# Fitting an antibody to an acidic loop and helix on phosphodiesterase 9

The surface this antibody covers is small and strongly charged. A loop leads into the start of a helix, and together they present a cluster of acidic side chains, with one arginine and one exposed phenylalanine among them. The target is high affinity cGMP-specific 3',5'-cyclic phosphodiesterase 9, possibly only one domain of it. The binder is an antibody Fv, made of a heavy and a light variable domain.

No laboratory binding data support what follows: the structures and the outcomes alike are computed predictions.

Target sequence: MATKIIYFVVDGKNEQAEFRSDDFSDDLKETFRSAAEAGPHDILKLYNVKGNLVNISPRLPENTPQTRYKLEVVATQCNGTELGVDFSAIEAR

Starting antibody, heavy and light chains: VH: EVQLVESGGGLVQPKGSLKLSCAASGFTFSDDIMNWVRQAPGKGLEWVARILVLKNKAVTYYADSVKDRFTISRDDSQSMLYLQMNNLKTEDTAMYYCVRRSFDYWGQGTSVTVSS VL: DIQMTQSPASLSASVGETVTITCRASGNIGDNLAWFQQKQGKSPQLLVYNTDGLADGVPSRFSGSGSGTQYSLKINSLQPEDFGSYYCQHTLNRPLTFGGGTKLEIK

Predicted complex (target, then binder):
């Protein structure tokens, strides 16, 4: 499967992520959510350099550090507890 | 070549516990997304759990049928995936598969039988 | 949660025939659909991802199609090695549920 690197900015910080053509959109969203330190129900919006909204999907076009996408977070009022974050699931230390 | 080798299955009584292992090789395990999928005898496929690693934090997801009883975990230094199964029920009887990322590669499975 | 309804449950066909298996989702899954083949006594293998993307090494006689809630897997010119069970799976969101399967048998 083809891989690509996506460059973006969130809260003024330059970030990047590597995706595959067969990745699931929800997992890509979790990657962006982690980078933005967003809540589990916050809405993620991704814009290209022309200011157009683009879909967060494995078909997202590759770009360069000079053409970074802009990641915006739209906070929501309802705080669900459906997602669990478990630090103990990574290597017993 | 990608290899996923499950182990740790066996016969266990209801309310018992079992820990499954999956040894991974042939790819960069530490950044990859992993799953467990099960198949009861003569039945279809059921997704069980998924684990992502984001900034050294696990993000885990479970099917409702196993939530709070099963724990997916990993050891990236040994390229191992785990499934801790507690409070086992007869309906947990199945072949358990270690499955990579987008379900693009499956292990051969390890059999779990929960019986009185 | 999105439920997947797969049909038919079983199908008999001869080598060389063309067969089609269908899968219906209880809600729009936006082309987030995969197909798997499972031969008797073996692990499932990915055939198709994202509705119509062929997985590596899958023969071109397999093709996927569909949109919204209705999806199909087509096998042209059926070969002896194609007999077994087939499963669809939506990949939109968790839980990543599978269809009930279709058993394809030699006539």
């Amino acid at each position: 499967m083809a891989t690509k690197i996506i460059y973006f900015v969130v809260d003024g910080k330059n970030e990047q992520a590597e995706f595959r053509s067969d990745d699931f959109s929800d997992d890509l969203k979790e990657t962006f959510r982690s980078a933005a330190e967003a809540g589990p129900h916050d809405i993620l919006k991704l814009y290209n350099v022309k200011g157009n909204l683009v879909n967060i999907s494995p078909r997202l076009p590759e770009n360069t550090p000079q053409t970074r996408y802009k990641l915006e977070v739209v906070a929501t009022q309802c705080n669900g507890t459906e997602l669990g974050v478990d630090f103990s699931a990574i290597e017993a230390r | 070549e990608v290899q996923l080798v499950e182990s740790g299955g066996g016969l266990v009584q209801p309310k018992g516990s079992l820990k499954l292992s999956c040894a991974a090789s042939g790819f960069t395990f530490s950044d990859d997304i992993m799953n467990w999928v099960r198949q009861a005898p003569g039945k279809g496929l059921e997704w069980v759990a998924r684990i992502l690693v984001l900034k050294n934090k696990a993000v885990t997801y479970y099917a409702d049928s196993v939530k709070d009883r099963f724990t997916i975990s990993r050891d990236d230094s040994q390229s191992m995936l785990y499934l801790q199964m507690n409070n086992l029920k007869t309906e947990d009887t199945a072949m358990y598969y270690c499955v990579r990322r987008s379900f693009d590669y499956w292990g051969q499975g390890t059999s779990v039988t929960v019986s009185s | 949660d999105i439920q997947m309804t797969q049909s038919p449950a079983s199908l008999s066909a001869s080598v060389g025939e063309t067969v089609t298996i269908t899968c219906r989702a209880s809600g729009n899954i936006g082309d987030n659909l995969a197909w798997f083949q499972q031969k008797q006594g073996k692990s499932p293998q990915l055939l198709v991802y994202n509705t119509d993307g062929l997985a590596d090494g899958v023969p071109s006689r397999f093709s996927g199609s569909g949109s919204g809630t209705q999806y199909s897997l087509k096998i042209n010119s059926l070969q002896p090695e194609d007999f077994g069970s087939y499963y669809c799976q939506h990949t939109l969101n968790r839980p990543l549920t599978f269809g009930g399967g279709t058993k394809l048998e030699i006539k």

Residues are numbered sequentially along each chain. On the target, the loop carries Arg20, Asp22, Asp23 and Phe24, and the helix adds Asp26, Asp27 and Glu30. In the starting model, heavy Arg50, heavy Arg101 and light Arg94 faced the acids, while heavy Asp104 faced Arg20. Each step below tried substitutions on the template, meaning the best design so far.

## The two CDR3 loops

The first step combined heavy Val59→Ala/Asp104→Ser. Val59, in CDR-H2, had only a marginal contact with target Gly84. Asp104, in CDR-H3, formed a salt bridge with target Arg20, although it also sat near the like-charged Asp22. The predicted affinity flag for this pair was down, by a large margin, and the template stayed as it was. The variant's modelled pose was too uncertain to read contacts from. A plausible reason is that serine has no charge to offer Arg20, but the pair was never separated.

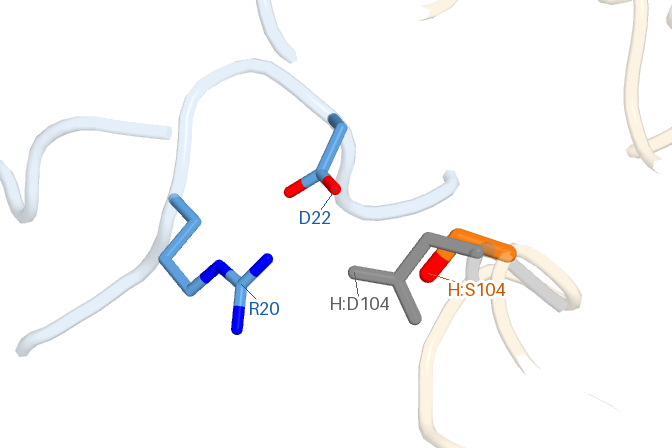
The heavy Asp104→Ser substitution beside target Arg20 and Asp22, with the old side chain in gray, the new one in orange and the target's residues in blue. Dashes in these pictures mark polar contacts in a single prediction; the text goes by what most predictions agree on, which may be fewer bonds.

The second step moved to CDR-L3 with light Asn93→Ser/Arg94→Asp. Asn93 lay at the edge of target Asp26, while Arg94 packed against Asp26 and formed salt bridges with Asp26 and Asp27. In silico, the variant's affinity declined sharply relative to the template, which was kept. Again no reliable pose was available. The likely problem is charge: an aspartate at position 94 would repel the acids that the arginine had attracted.

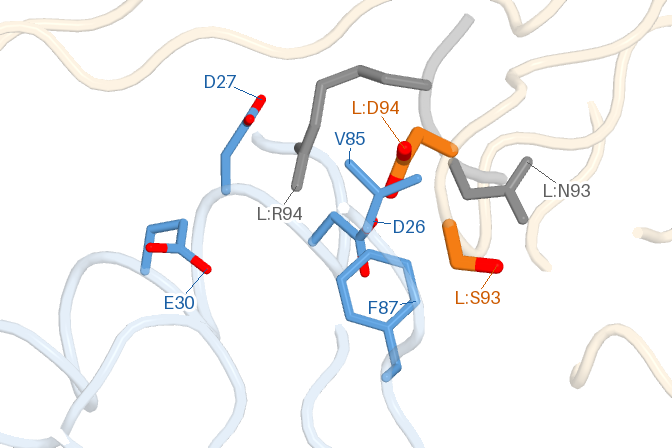
Light Arg94→Asp and Asn93→Ser, shown with target residues including Asp26, Asp27 and Glu30.

## CDR-H2 and CDR-H3 over the loop and helix

The third step was heavy Leu52→Lys/Phe103→Leu. Leu52, in CDR-H2, packed on target Asp27, and Phe103, in CDR-H3, packed on target Phe24. In this variant, the predicted bond with the target was stronger than in the template, so both substitutions were carried forward. Lys52 now formed salt bridges with Asp27 and Glu30, whereas Leu103 held no lasting contact. Nearby, heavy Tyr61 gained a hydrogen bond to Glu30, while heavy Leu54 lost its packing on Glu30 and Ser34. A positive side chain plausibly suits this acidic helix better than a greasy one, though the step does not isolate Lys52.

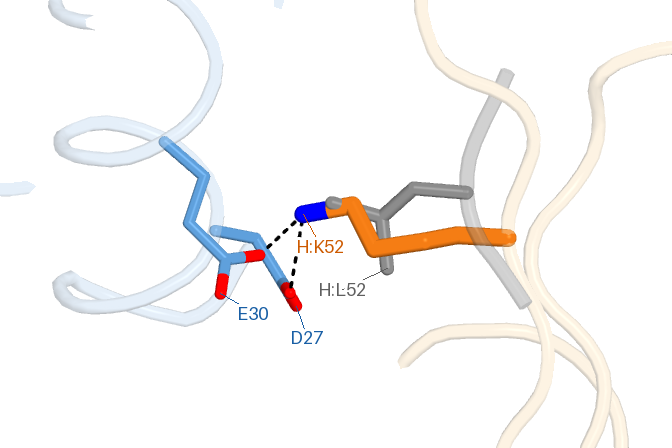
Heavy Leu52→Lys beside target Asp27 and Glu30.

Next came heavy Arg50→Gln/Arg101→His. Arg50 packed on target Phe24 and formed a salt bridge with Asp27. Arg101 formed one with Asp23 and packed on Arg20, despite the like charge there. Probably, this pair would leave the binder holding the target much less tightly, and it was dropped. Gln50 kept only faint contact with Phe24 and Asp27. His101 still packed on Arg20 and Asp23 and hydrogen-bonded to Asp23. The likely cost was charge, since glutamine is neutral and histidine is a weaker positive partner than arginine.

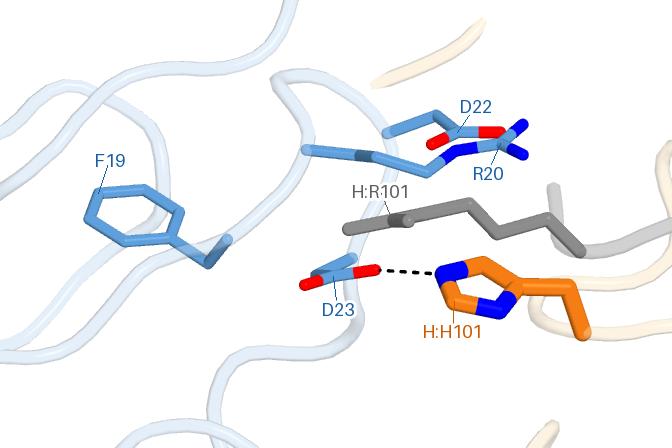
Heavy Arg101→His among target residues Phe19, Arg20, Asp22 and Asp23.

## The light chain and the tip of CDR-H3

The fifth step was light Thr51→Val/Leu92→Ser. Thr51, in CDR-L2, grazed target Arg59, and Leu92, in CDR-L3, grazed Asp26. The predicted affinity flag was down, and the template was retained. Val51 and Ser92 made the same slight contacts as the residues they replaced, so the contacts do not explain the loss.

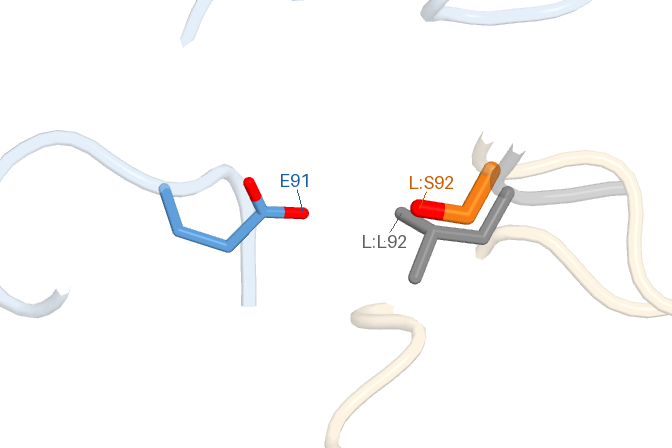
Light Leu92→Ser, drawn with target Glu91.

The sixth step joined heavy Ser102→Gly with light Ala55→Glu. Ser102, in CDR-H3, hydrogen-bonded to target Asp22 and packed on Asp22 and Phe24. Ala55, in CDR-L2, was only just within reach of Met1. In silico, the variant's affinity fell far below the template's, and neither substitution was kept. Gly102 retained only traces of contact, and Glu55 came close to Asp22, an acid beside an acid. Losing the serine's hydrogen bond and adding like charge could both have contributed.

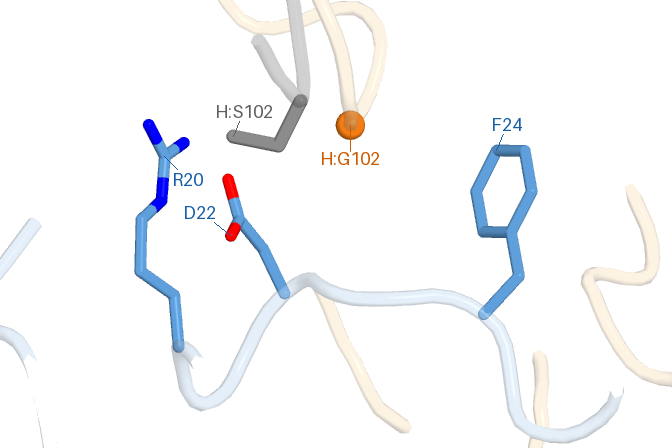
Heavy Ser102→Gly beside target Arg20, Asp22 and Phe24.

The seventh step was light Tyr49→Phe/Arg94→Asp. Tyr49, a framework residue, packed on target Met1, Ser21 and Asp22 and hydrogen-bonded to Ser21. Arg94 now formed salt bridges with Asp26 and Glu30. In this variant, the predicted bond with the target was weaker than in the template, which stood. Phe49 kept the packing but, lacking a hydroxyl, not the hydrogen bond. Asp94 made only slight contact with Asp26, as might be expected of two negative groups.

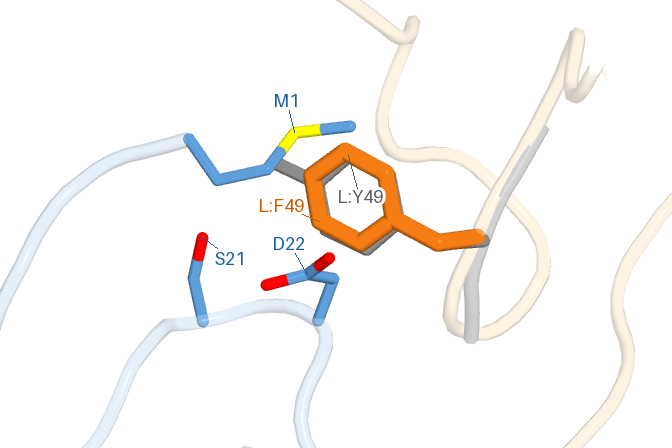
Light Tyr49→Phe beside target Met1, Ser21 and Asp22.

## The CDR-H3 tip, then CDR-H2 again

The eighth step was heavy Ser102→Ala/Asp104→Gly. Ser102 had its hydrogen bond to Asp22, and Asp104 its salt bridge with Arg20. Probably, the pair would leave the binder holding the target far less tightly, so it was set aside. Ala102 still packed on Asp22 and Phe24, but without the hydrogen bond, and Gly104 touched nothing steadily. New contacts appeared elsewhere, including heavy Leu103 on Phe24. They evidently did not make up for the loss, which may reflect the missing polar and charged groups.

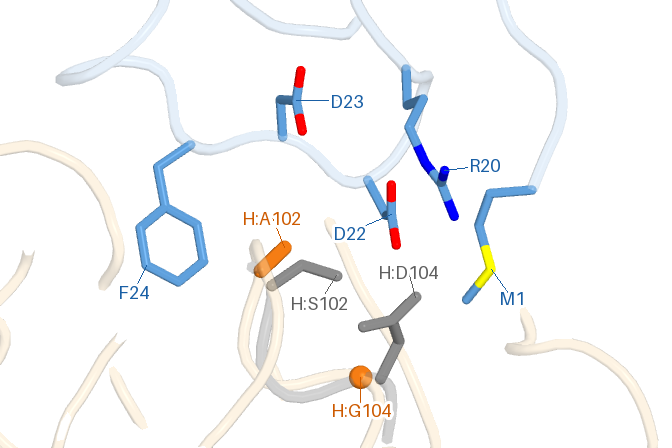
Heavy Ser102→Ala and Asp104→Gly among target residues Arg20, Asp22 and Phe24.

The ninth step paired heavy Lys52→Val with light Asn93→Ser. Lys52 held target Asp27 and Glu30 through salt bridges, and Asn93 made marginal contact with Asp26. The predicted affinity flag was down, and the template did not change. Val52 had little more than a graze against Asp27, Ser93 touched Asp26 as lightly as before, and light Arg94 lost its salt bridge with Glu30. Valine cannot replace lysine's charge, which is the simplest explanation.

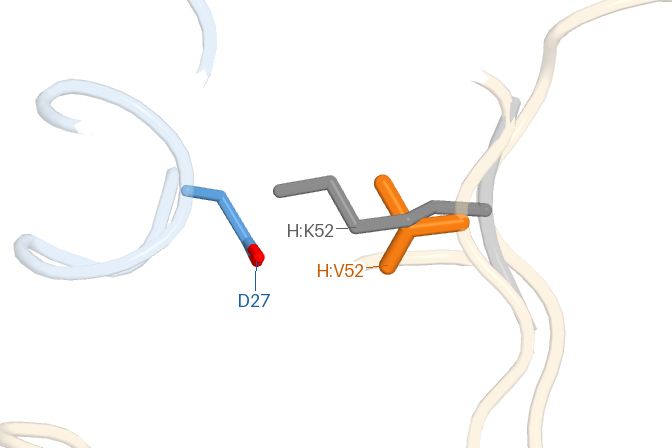
Heavy Lys52→Val near target Asp27, with the old binder laid onto the new pose.

The tenth step joined heavy Leu54→Glu with light Leu96→Phe. Leu54, in CDR-H2, had only slight contact with target Glu30, and Leu96, in CDR-L3, packed on Phe24. In silico, the variant's affinity improved over the template's, and both substitutions were carried forward. Glu54 hydrogen-bonded to Thr31, and Phe96 packed on Phe24 and Asp26. The backbone of light Thr91 also bonded to that of Ser25, while heavy Lys52, heavy Tyr61 and light Arg94 lost their contacts with Glu30. The larger aromatic ring may suit Phe24, but the credit cannot be divided.

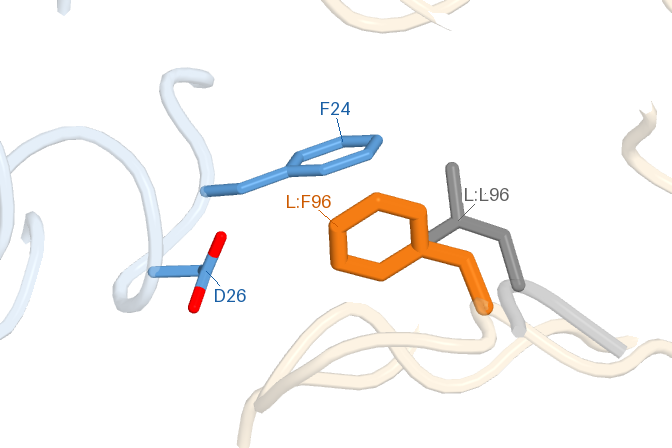
Light Leu96→Phe beside target Phe24 and Asp26.

## CDR-L2 and its neighbors

The eleventh step was light Asn50→Lys/Asp52→Ser. The side chain of Asn50 hydrogen-bonded to the backbone of target Ser21 and packed on Pro58, and its own backbone bonded to Arg59. Asp52 formed a salt bridge with Arg59. In this variant, the predicted bond with the target was much weaker than in the template, which was kept. Lys50 bonded to Ser25 and still packed on Pro58, but Ser52 made no steady contact, and backbone hydrogen bonds from light Thr91 and Leu92 disappeared. Losing the negative partner for Arg59 probably hurt.

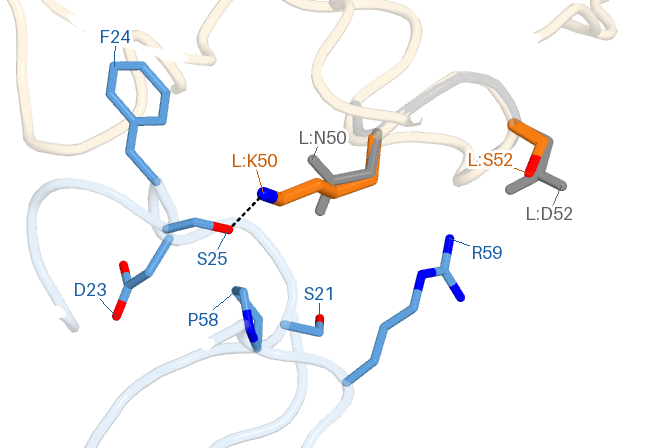
Light Asn50→Lys and Asp52→Ser near target Ser21, Pro58 and Arg59, with the old binder laid onto the new pose.

The twelfth step was heavy Ser102→Thr with light Tyr49→Glu. Ser102 was bonded to Asp22, and Tyr49 packed on Met1, Ser21 and Asp22 and bonded to Ser21. Probably, this pair would leave the binder holding the target much less tightly, and it went no further. No trustworthy contacts could be read from the model. A glutamate at position 49 would bring negative charge toward Asp22, a likely part of the trouble.

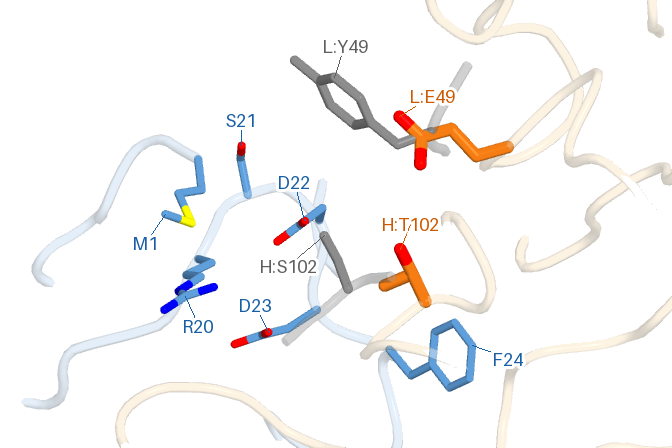
Heavy Ser102→Thr and light Tyr49→Glu around target Met1, Ser21 and Asp22.

The thirteenth step was heavy Leu103→Phe with light Leu92→Val. Leu103 only brushed target Phe24, while the backbone of Leu92 hydrogen-bonded to that of Asp26. The predicted affinity flag was down by a large margin, and the template remained. Phe103 did pack on Phe24, and heavy Tyr61 regained its bond to Glu30. However, the backbone bonds from Leu92 to Asp26 and from Thr91 to Ser25 were lost, which may have outweighed those gains.

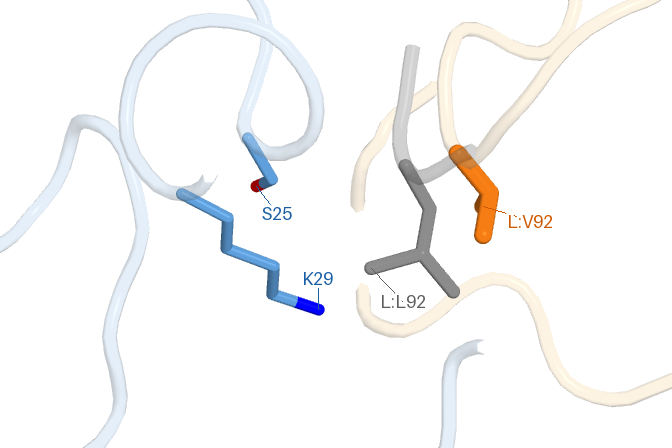
Light Leu92→Val, drawn with target Ser25 and Lys29.

## Both sides of the helix, and the CDR-H3 arginine

The fourteenth step was heavy Glu54→Leu with light Arg94→Ala. Glu54 hydrogen-bonded to Thr31, and Arg94 packed on Asp26 and formed a salt bridge with it. In silico, the variant's affinity was about on par with the template's, so the template was kept. Leu54 packed on Glu30, Thr31 and Ser34, and Ala94 bonded to Asp26 through its backbone, while heavy Lys52 exchanged its salt bridge with Asp27 for packing. New packing may have offset the lost charge pairs.

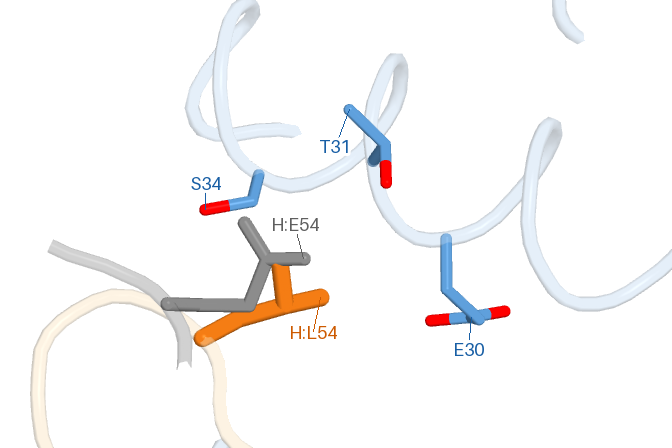
Heavy Glu54→Leu beside target Glu30, Thr31 and Ser34.

The fifteenth step was heavy Arg101→Asn/Ser102→Met. Arg101 formed a salt bridge with Asp23, and Ser102 bonded to Asp22 and packed on Phe24. In this variant, the predicted bond with the target was far weaker than in the template, and neither substitution was kept. The pose was too uncertain to show new contacts. Asparagine's lack of charge opposite Asp23 is one likely reason.

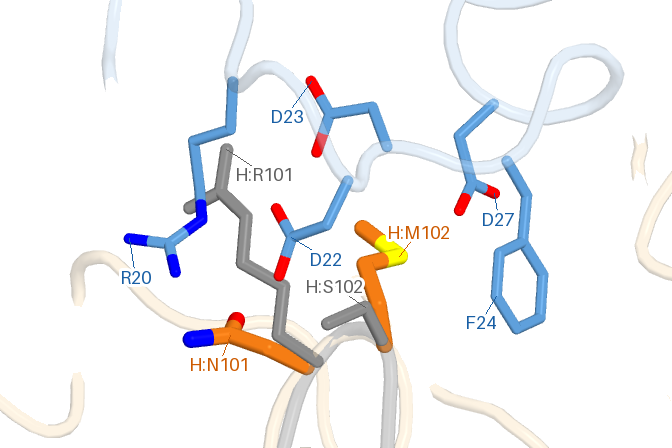
Heavy Arg101→Asn and Ser102→Met among target residues Arg20, Asp22, Asp23 and Phe24.

The overall best was therefore the design from the tenth step. It differs from the start by heavy Leu52→Lys, Leu54→Glu and Phe103→Leu and light Leu96→Phe, and its predicted affinity is far better.

Final antibody, heavy and light chains: VH: EVQLVESGGGLVQPKGSLKLSCAASGFTFSDDIMNWVRQAPGKGLEWVARIKVEKNKAVTYYADSVKDRFTISRDDSQSMLYLQMNNLKTEDTAMYYCVRRSLDYWGQGTSVTVSS VL: DIQMTQSPASLSASVGETVTITCRASGNIGDNLAWFQQKQGKSPQLLVYNTDGLADGVPSRFSGSGSGTQYSLKINSLQPEDFGSYYCQHTLNRPFTFGGGTKLEIK

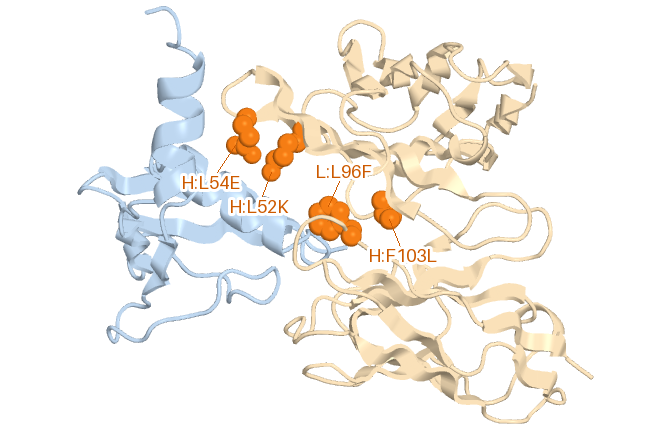
The whole final complex, with the target in pale blue, the binder in pale orange and the side chains that differ from the start as orange spheres.

## What this target wants from a binder

The predictions favor matching charge. Positive side chains at heavy 50, 52 and 101 suit Asp23, Asp27 and the neighboring acids; neutral replacements at each accompanied a predicted loss. Negative side chains at heavy 104 and light 52 suit Arg20 and Arg59. At light 94, aspartate appeared in two losing pairs, yet alanine was tolerated alongside heavy Leu54, so avoiding negative charge there looks more important than keeping arginine.

Heavy 102 favors a small hydroxyl: glycine, alanine, threonine and methionine all appeared in much weaker variants, so even a modest change in size looks risky. Light 49 favors tyrosine, which combines packing with a hydrogen bond. Light 92 favors leucine, though its contacts only partly explain why. Light 96 seems to welcome phenylalanine against Phe24, while heavy 54 accepted glutamate or leucine. More packing on Phe24 is not enough by itself, as heavy Phe103 showed.

Because every step changed two residues, these preferences belong to pairs first and to single positions only tentatively. The safest reading is to keep the charge pairs and the Ser102 contact, and to avoid placing new acids near Asp22 or Asp26.